# A nanobody against a bacterial type III effector

The starting design is a 118-residue nanobody that sits across a group of helices and neighbouring loops on a bacterial type III effector. All structures and binding effects described here come from computation, and none is a laboratory measurement.

Target sequence: MALGFGMKMELQQFLDALASSPEKIEFETTMAVIEDNYDFTPAAFTNGNTQNDANENNGSCKIFAFGLLNALDKEATLACFGRFYREDVLLHPENNDHQNIRNFMVTGWEGIQFETSALTAK

Starting nanobody: EVQLQESGGGLVQAGGSLRLSCAASGSTQGIARMGWYRQAPGKQREVVAVISISGVKMYVDSVKGRFTISRDNAKNTVYLQMNSLKPEDTAVYYCNVKASYRTGEEEWGKGTLVTVSS

Computed backbone of the complex, before any changes:
Amino acid sequence: MALGFGMKMELQQFLDALASSPEKIEFETTMAVIEDNYDFTPAAFTNGNTQNDANENNGSCKIFAFGLLNALDKEATLACFGRFYREDVLLHPENNDHQNIRNFMVTGWEGIQFETSALTAK
Amino acid sequence: EVQLQESGGGLVQAGGSLRLSCAASGSTQGIARMGWYRQAPGKQREVVAVISISGVKMYVDSVKGRFTISRDNAKNTVYLQMNSLKPEDTAVYYCNVKASYRTGEEEWGKGTLVTVSS
């Protein structure tokens, strides 16, 4: 039976892809890997000047918790947002959407503070 | 290879305090994230608190406000100050370190038992 091995291998396969081909990471793939390997509990968090209450911006909540638990650097964490980062944000610096991505670009991990853990490993 | 040595566990009355320490030795230059996990009898191992090399902290909800994680990067040591202990905190506490996600290296301590009596 490979359930535990399969979960760890799928997570490790994602992390390997993140390291080697970050520009090919899709947001939907990141969400799926997180859902397959963790139970999510909405949590409040601060990101630079933005305060996120529980259930606000759950995609960002999951990605920042995932990055902290897996020791992702700033660039790898941004890559987890997929096209939201590399298209919506990077190609449109004048827009004010995706504030959690834009704030994280500025302050990185030093700007992140969680109330509680949003992810618990299965 | 990284080796982890936990200390500070023991028996304490509810409402009391303990301080756990975990020193990492060996090939420690790549350590990025340190943390404490715990496992109570019959339960899955769960995260208690993690701390990044830059000092970003995250706690499980049940310990927030009572536990404080900290690290001394020069000594490669992570601490867990546990105040206002409850019987529900009874568990084996494990130190954990992770290198960069790029290598996937992770090490676990042998664990230290914390027993909180009512």
């Amino acid at each position: 039976m490979a359930l535990g091995f399969g979960m760890k291998m799928e997570l490790q396969q994602f992390l390997d892809a993140l390291a080697s081909s970050p520009e090919k990471i899709e947001f939907e793939t990141t969400m799926a890997v997180i859902e397959d390997n963790y139970d999510f509990t909405p949590a409040a968090f601060t990101n630079g000047n933005t305060q996120n209450d529980a259930n606000e911006n759950n995609g960002s909540c999951k990605i920042f918790a995932f990055g902290l638990l897996n020791a992702l650097d700033k660039e790898a964490t941004l890559a987890c947002f997929g096209r939201f980062y590399r298209e919506d944000v990077l190609l449109h610096p004048e827009n004010n959407d995706h504030q959690n991505i834009r704030n994280f670009m500025v302050t990185g991990w030093e700007g992140i503070q969680f109330e509680t853990s949003a992810l618990t490993a299965k | 290879e990284v080796q982890l040595q936990e200390s500070g566990g023991g028996l304490v009355q509810a409402g009391g305090s303990l301080r756990l320490s975990c020193a990492a030795s060996g090939s420690t230059q790549g350590i990025a994230r340190m943390g404490w996990y715990r496992q109570a009898p019959g339960k899955q191992r769960e995260v208690v608190a993690v701390i990044s090399i830059s000092g970003v902290k995250m706690y499980v909800d049940s310990v927030k406000g009572r536990f404080t994680i900290s690290r001394d990067n020069a000594k490669n040591t992570v601490y867990l100050q546990m105040n206002s202990l409850k019987p529900e905190d009874t568990a084996v506490y494990y130190c954990n370190v992770k290198a960069s996600y790029r290598t996937g290296e992770e090490e676990w301590g042998k664990g230290t038992l914390v027993t909180v009596s009512s």

Numbering runs sequentially along each chain, with no antibody scheme. The nanobody's CDR2 covers a hydrophobic patch around the target's Leu68, Leu69 and Phe114, while CDR1 meets Leu69. CDR3 reaches Leu18, Ala19 and the stretch from Asn70 to Ala76. In the framework, Asp61 touches the target's Thr116, and Lys64 forms a salt bridge with its Glu115.

Every edit is to the nanobody. Each trial builds on, and is compared with, the current lead, which at first is the starting design.

## CDR2 and CDR3

Can you tell me whether p.Ser54Gly/p.Met58Ile improves or worsens binding? Ser54 grazes the target's Trp109 and Glu110, and Met58 lies against its Ala65, Leu68, Leu69, Phe114 and Ser117.

It worsens predicted binding greatly, leaving no reliable placement on the target. Branched isoleucine may fit the patch less well than flexible methionine, though glycine could also loosen the loop.

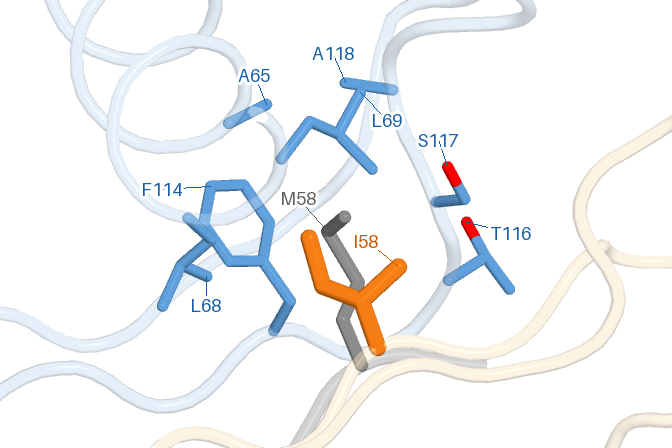
The p.Met58Ile edit near the target's Leu68, Leu69 and Phe114, with the old side chain gray, the new one orange and target residues blue. These views use one predicted model apiece and draw its polar contacts as dashes; only those that persist from model to model count as bonds in the text.

Would p.Tyr101Leu be a step backward? This CDR3 tyrosine rests against the target's Leu18, Ala19, Leu72 and Ala76.

Yes, predicted binding worsens, and the docking becomes uncertain. Leucine is hydrophobic too, so the site probably needs the ring's reach or flat shape.

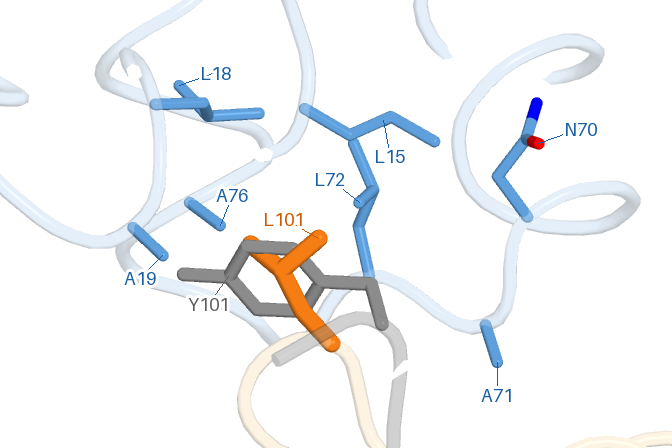
The p.Tyr101Leu edit among the target's Leu18, Ala19, Leu72 and Ala76.

How would you characterise the impact of p.Ser54Leu/p.Arg102Thr on the bound state? Ser54 sits at the fringe by the target's Trp109 and Glu110, and Arg102 forms a salt bridge with its Asp73.

The modelled bound state is strongly destabilised, with no dependable pose. Threonine cannot keep the salt bridge, which is a plausible cause, but the leucine may contribute.

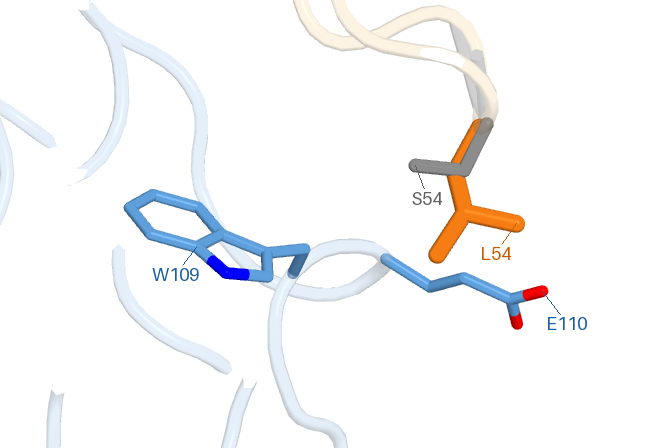
The p.Ser54Leu edit beside the target's Trp109 and Glu110.

Does p.Val56Ile/p.Tyr59Leu improve or worsen binding? Val56 touches the target's Leu68 and Trp109, and Tyr59 makes a backbone-to-backbone hydrogen bond with its Ser117.

Predicted binding is far worse, and the nanobody has no clear position. Leucine could still make the backbone bond, so crowding by isoleucine or loss of the ring's support for CDR2 seems more likely.

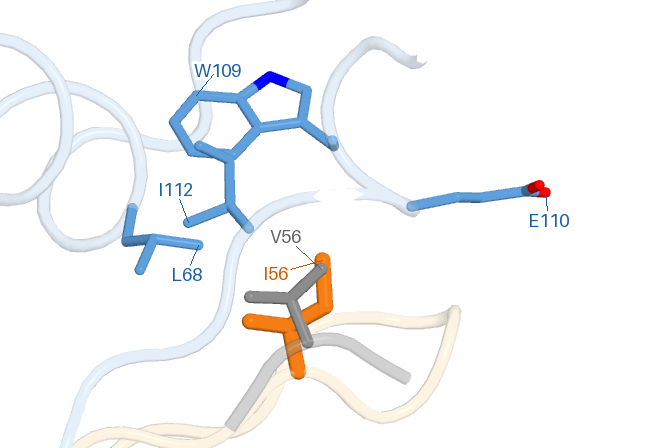
The p.Val56Ile edit near the target's Leu68, Trp109 and Ile112.

Would p.Tyr101Val, replacing the ring that meets the target's Leu18, Ala19, Leu72 and Ala76, set the binder back?

Yes, by a large predicted margin, and no trustworthy pose emerges. Valine is shorter than leucine and fares worse, which suggests that reach matters here.

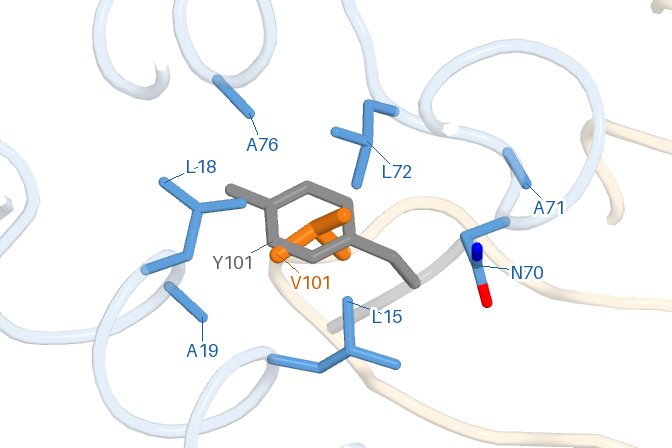
The p.Tyr101Val edit facing the target's Leu18, Ala19, Leu72 and Ala76.

What does p.Val50Pro/p.Tyr59Phe/p.Tyr101Arg do to the bound state? Val50 touches the target's Leu68, Tyr59 bonds to the Ser117 backbone, and Tyr101 occupies the site by Leu18 and Leu72.

The computed bound state is greatly destabilised, and its geometry is unclear. Proline may distort a strand, and arginine brings charge to a hydrophobic site, but the edits' effects cannot be separated.

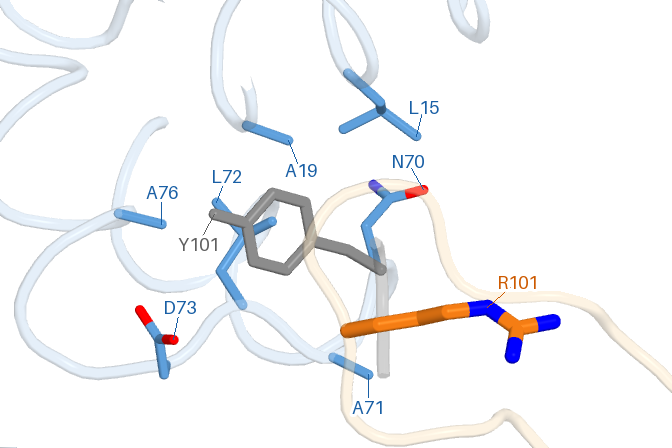
The p.Tyr101Arg edit near the target's Ala19, Leu72 and Asp73, with the variant laid onto the earlier design's pose.

Can you tell me whether p.Ala99Leu helps or hurts? This CDR3 alanine only brushes the target's Ala71.

Neither; it looks neutral in the prediction and is not kept. The leucine makes no lasting contact with the target, so its extra bulk apparently goes unused.

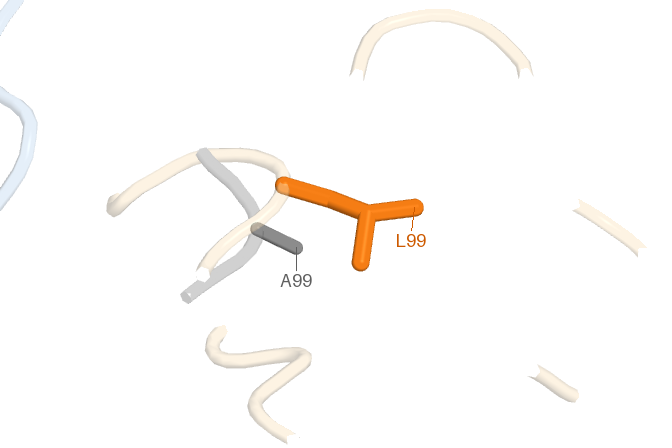
The p.Ala99Leu edit, with no target residue close enough to draw.

## Around the target's Leu68 and Leu69

Would p.Arg33Phe/p.Met58Val/p.Arg102Ala be a step backward? Arg33 touches the target's Leu69 and hydrogen-bonds to its backbone, Met58 covers the Leu68 patch, and Arg102 pairs with Asp73.

Yes, predicted binding worsens sharply, without a settled pose. The edits shorten a central side chain and remove both a hydrogen bond and a salt bridge, so none can be singled out.

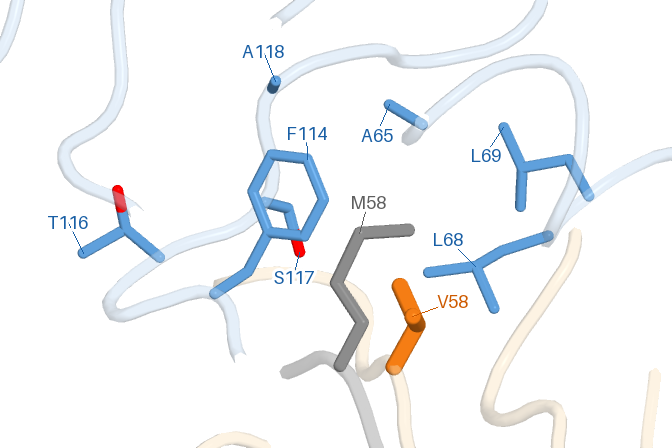
The p.Met58Val edit near the target's Ala65, Leu68, Leu69 and Phe114.

How does p.Met58Leu/p.Tyr101Val affect the bound state? Met58 lies on the target's Leu68, Leu69 and Phe114, and Tyr101 on its Leu18 and Leu72.

The modelled bound state is severely destabilised, and the docking is unreliable. Val101 is already very costly alone, so this trial says little about Leu58.

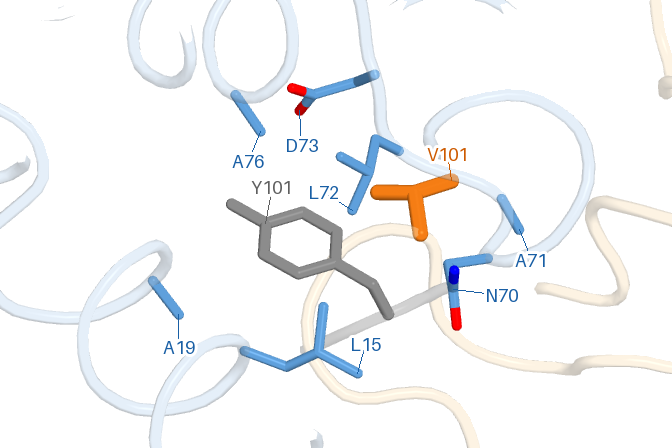
The p.Tyr101Val edit near the target's Ala19, Leu72 and Ala76.

Does p.Val56Tyr, at the valine touching the target's Leu68 and Trp109, improve or worsen binding?

It worsens predicted binding greatly, and no convincing placement is found. The ring is probably too large for the space that valine occupies.

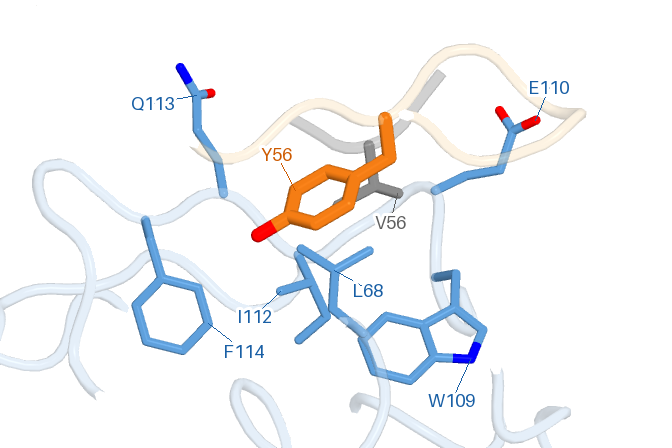
The p.Val56Tyr edit beside the target's Leu68, Trp109 and Ile112.

Would p.Arg33Val be a step backward? This CDR1 arginine leans on the target's Leu69 and hydrogen-bonds to its backbone.

No, it is a predicted step forward and becomes the current lead. Val33 touches the target's Ala71 instead, while the nanobody's Lys98 loses contact with Asn70. A compact nonpolar side chain may suit this surface better than a long charged one, even at the price of a hydrogen bond.

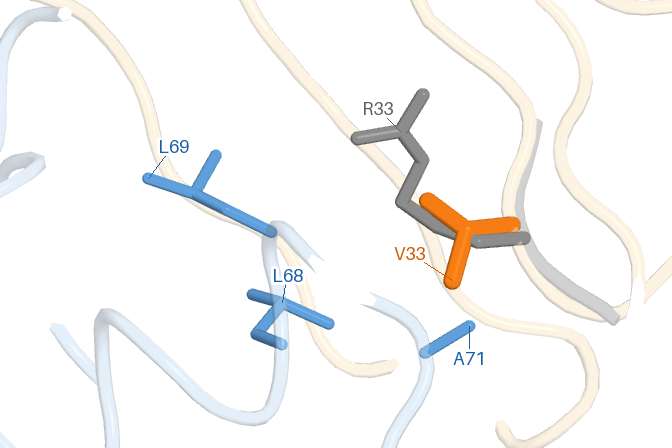
The p.Arg33Val edit near the target's Leu68, Leu69 and Ala71.

With Val33 in place, how would you characterise the impact of p.Val56Tyr? The valine still touches the target's Leu68 and Trp109.

The computed bound state is destabilised, and the pose shifts. Tyr56 takes up the target's Ala65, Leu68, Leu69, Phe114 and Ser117 and hydrogen-bonds to the backbone of Ala118 and Leu119. The nanobody's Ser52 and Lys57 also gain contacts, but Val50 leaves both leucines and Met58 trades Ala65 for Tyr38. The ring seems to make room by displacing a better arrangement.

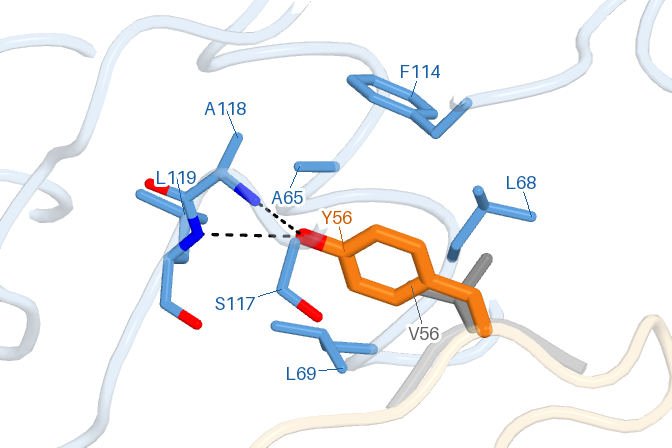
The p.Val56Tyr edit near the target's Leu68, Phe114 and Ala118, with the old binder laid onto the new pose.

Is p.Val56Asp, at that same spot by the target's Leu68 and Trp109, better or worse for binding?

It is far worse in the prediction, and the pose is left in doubt. Aspartate is near valine in size, so the likely cost is burying a charge against hydrophobic residues.

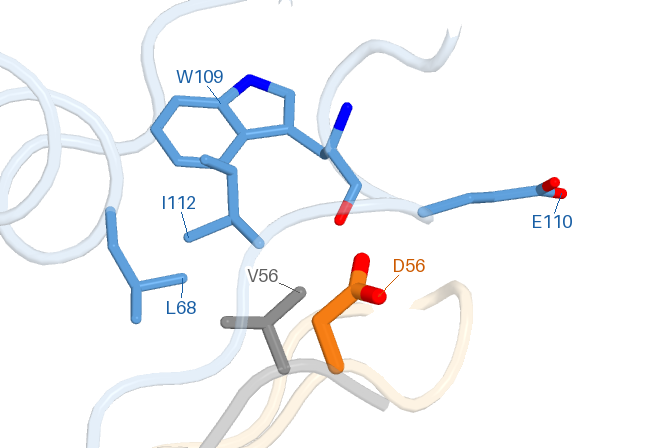
The p.Val56Asp edit near the target's Leu68, Trp109 and Glu110.

## The rim near the target's Trp109, Ala71 and Glu115

Would p.Ser54Glu set the binder back? In the current lead, Ser54 just skims the target's Trp109.

No, it is a predicted step forward, and the edit is kept. Glu54 lies against the target's Trp109 and Glu110, while the nanobody's Val56 gains Ile112 and Tyr101 gains Leu15. The longer side chain may seat the binder more snugly, despite the like charge of Glu110.

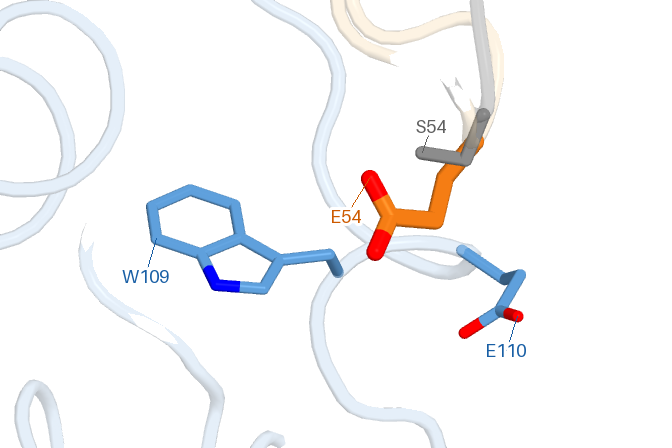
The p.Ser54Glu edit beside the target's Trp109 and Glu110.

What is the impact of p.Ala32Ser/p.Ser100Asp on the bound state? Both old residues make only glancing contact with the target's Ala71.

The modelled bound state is stabilised, and both edits join the current lead. Ser32 still only grazes Ala71, and Asp100 sits near the target's Asp73, which should repel it. The contacts do not explain the gain.

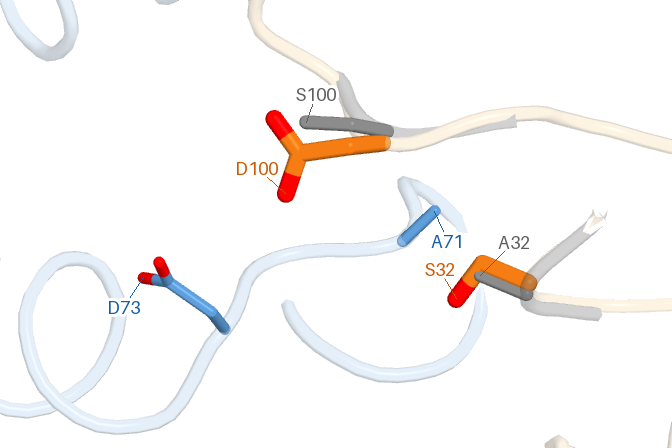
The p.Ser100Asp and p.Ala32Ser edits near the target's Ala71 and Asp73.

Can you tell me whether p.Ser52Asn/p.Val56Ala/p.Tyr59Arg improves or worsens binding? Ser52 brushes the target's Leu68, Val56 touches Leu68, Trp109 and Ile112, and Tyr59 bonds to the Ser117 backbone.

It improves predicted binding, and all three edits are carried forward. Asn52 rests on Leu68, while Ala56 gives up Leu68 but keeps Trp109 and Ile112. Arg59 retains the Ser117 bond and lies along the target's Glu115, adding a salt bridge and a hydrogen bond to its backbone. That pairing is an appealing explanation, but no trial isolates it.

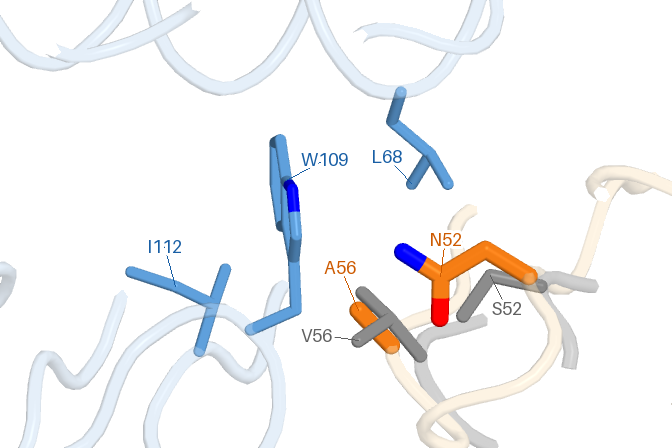
The p.Val56Ala and p.Ser52Asn edits near the target's Leu68, Trp109 and Ile112.

## Across the binding face

Would p.Ser32Ala/p.Arg59His/p.Tyr101Asp be a step backward? Ser32 grazes the target's Ala71, and Arg59 engages Glu115 and Ser117. Tyr101 touches Leu15, Leu18, Ala19, Ala71, Leu72 and Ala76, and shares a backbone hydrogen bond with Ala71.

Yes, predicted binding worsens greatly. Ala32 still grazes Ala71, His59 keeps only the Ser117 bond, and Asp101 holds no stable contact. The nanobody's Arg102 moves against Ala19 and Ala76, and Asp100 is no longer close to Asp73. Losing the ring probably matters, given the other trials at 101, though losing the Glu115 contacts may add to it.

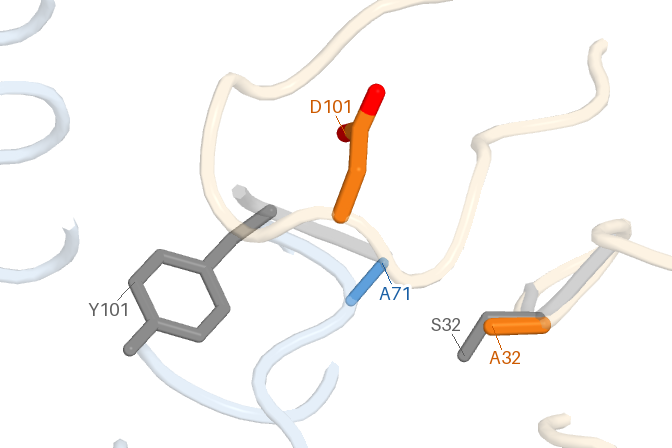
The p.Tyr101Asp and p.Ser32Ala edits with the target's Ala71, with the old binder laid onto the new pose.

How would you characterise the impact of p.Val50Gly? Val50 now lies against both Leu68 and Leu69 of the target.

The computed bound state is destabilised. Gly50 makes no consistent contact, and the nanobody's Met58 loses the target's Ala65. Removing the side chain probably leaves a gap and deprives the methionine of support.

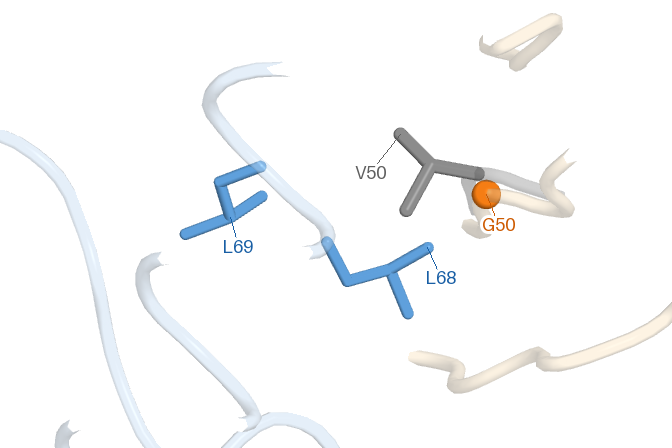
The p.Val50Gly edit beside the target's Leu68 and Leu69.

## The whole complex

The best design carries p.Ala32Ser/p.Arg33Val/p.Ser52Asn/p.Ser54Glu/p.Val56Ala/p.Tyr59Arg/p.Ser100Asp. It is predicted to bind far better than the start, and its interface is modelled with confidence.

Final nanobody: EVQLQESGGGLVQAGGSLRLSCAASGSTQGISVMGWYRQAPGKQREVVAVINIEGAKMRVDSVKGRFTISRDNAKNTVYLQMNSLKPEDTAVYYCNVKADYRTGEEEWGKGTLVTVSS

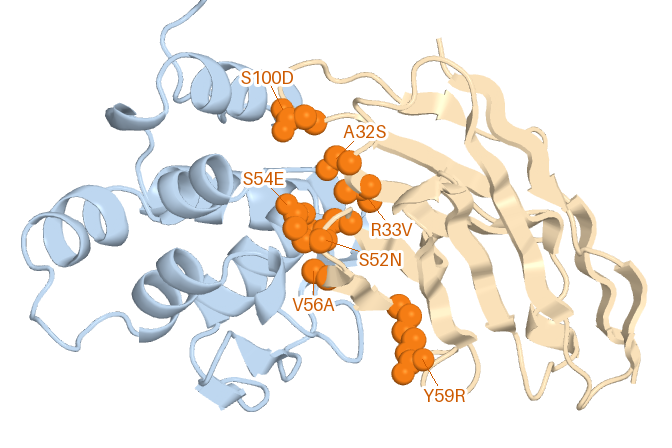
The whole final complex, with the target pale blue, the nanobody pale orange and the side chains that differ from the start as orange spheres.

## What this target wants from a binder

The predictions favor hydrophobic cover at two sites. The nanobody's Val50 and Met58 cover the target's Leu68 and Leu69, although Met58 is only ever changed alongside other edits. Tyr101 fills the site around the target's Leu18, Ala19 and Leu72, where a large aromatic side chain appears to be needed.

Nearby, they favor a small nonpolar residue at 56, valine over arginine at 33, and glutamate over serine at 54, against the target's Trp109. The best design also pairs Arg59 with the target's Glu115 and Arg102 with its Asp73, and keeps the backbone bond from position 59 to Ser117. Neither arginine is tested alone, nor are Ser32, Asn52, Ala56 or Asp100.

The predictions argue against shrinking or charging position 101, putting bulk or a negative charge at 56, and removing the side chain at 50. They also favor preserving the existing fit over gaining contacts that shift the pose.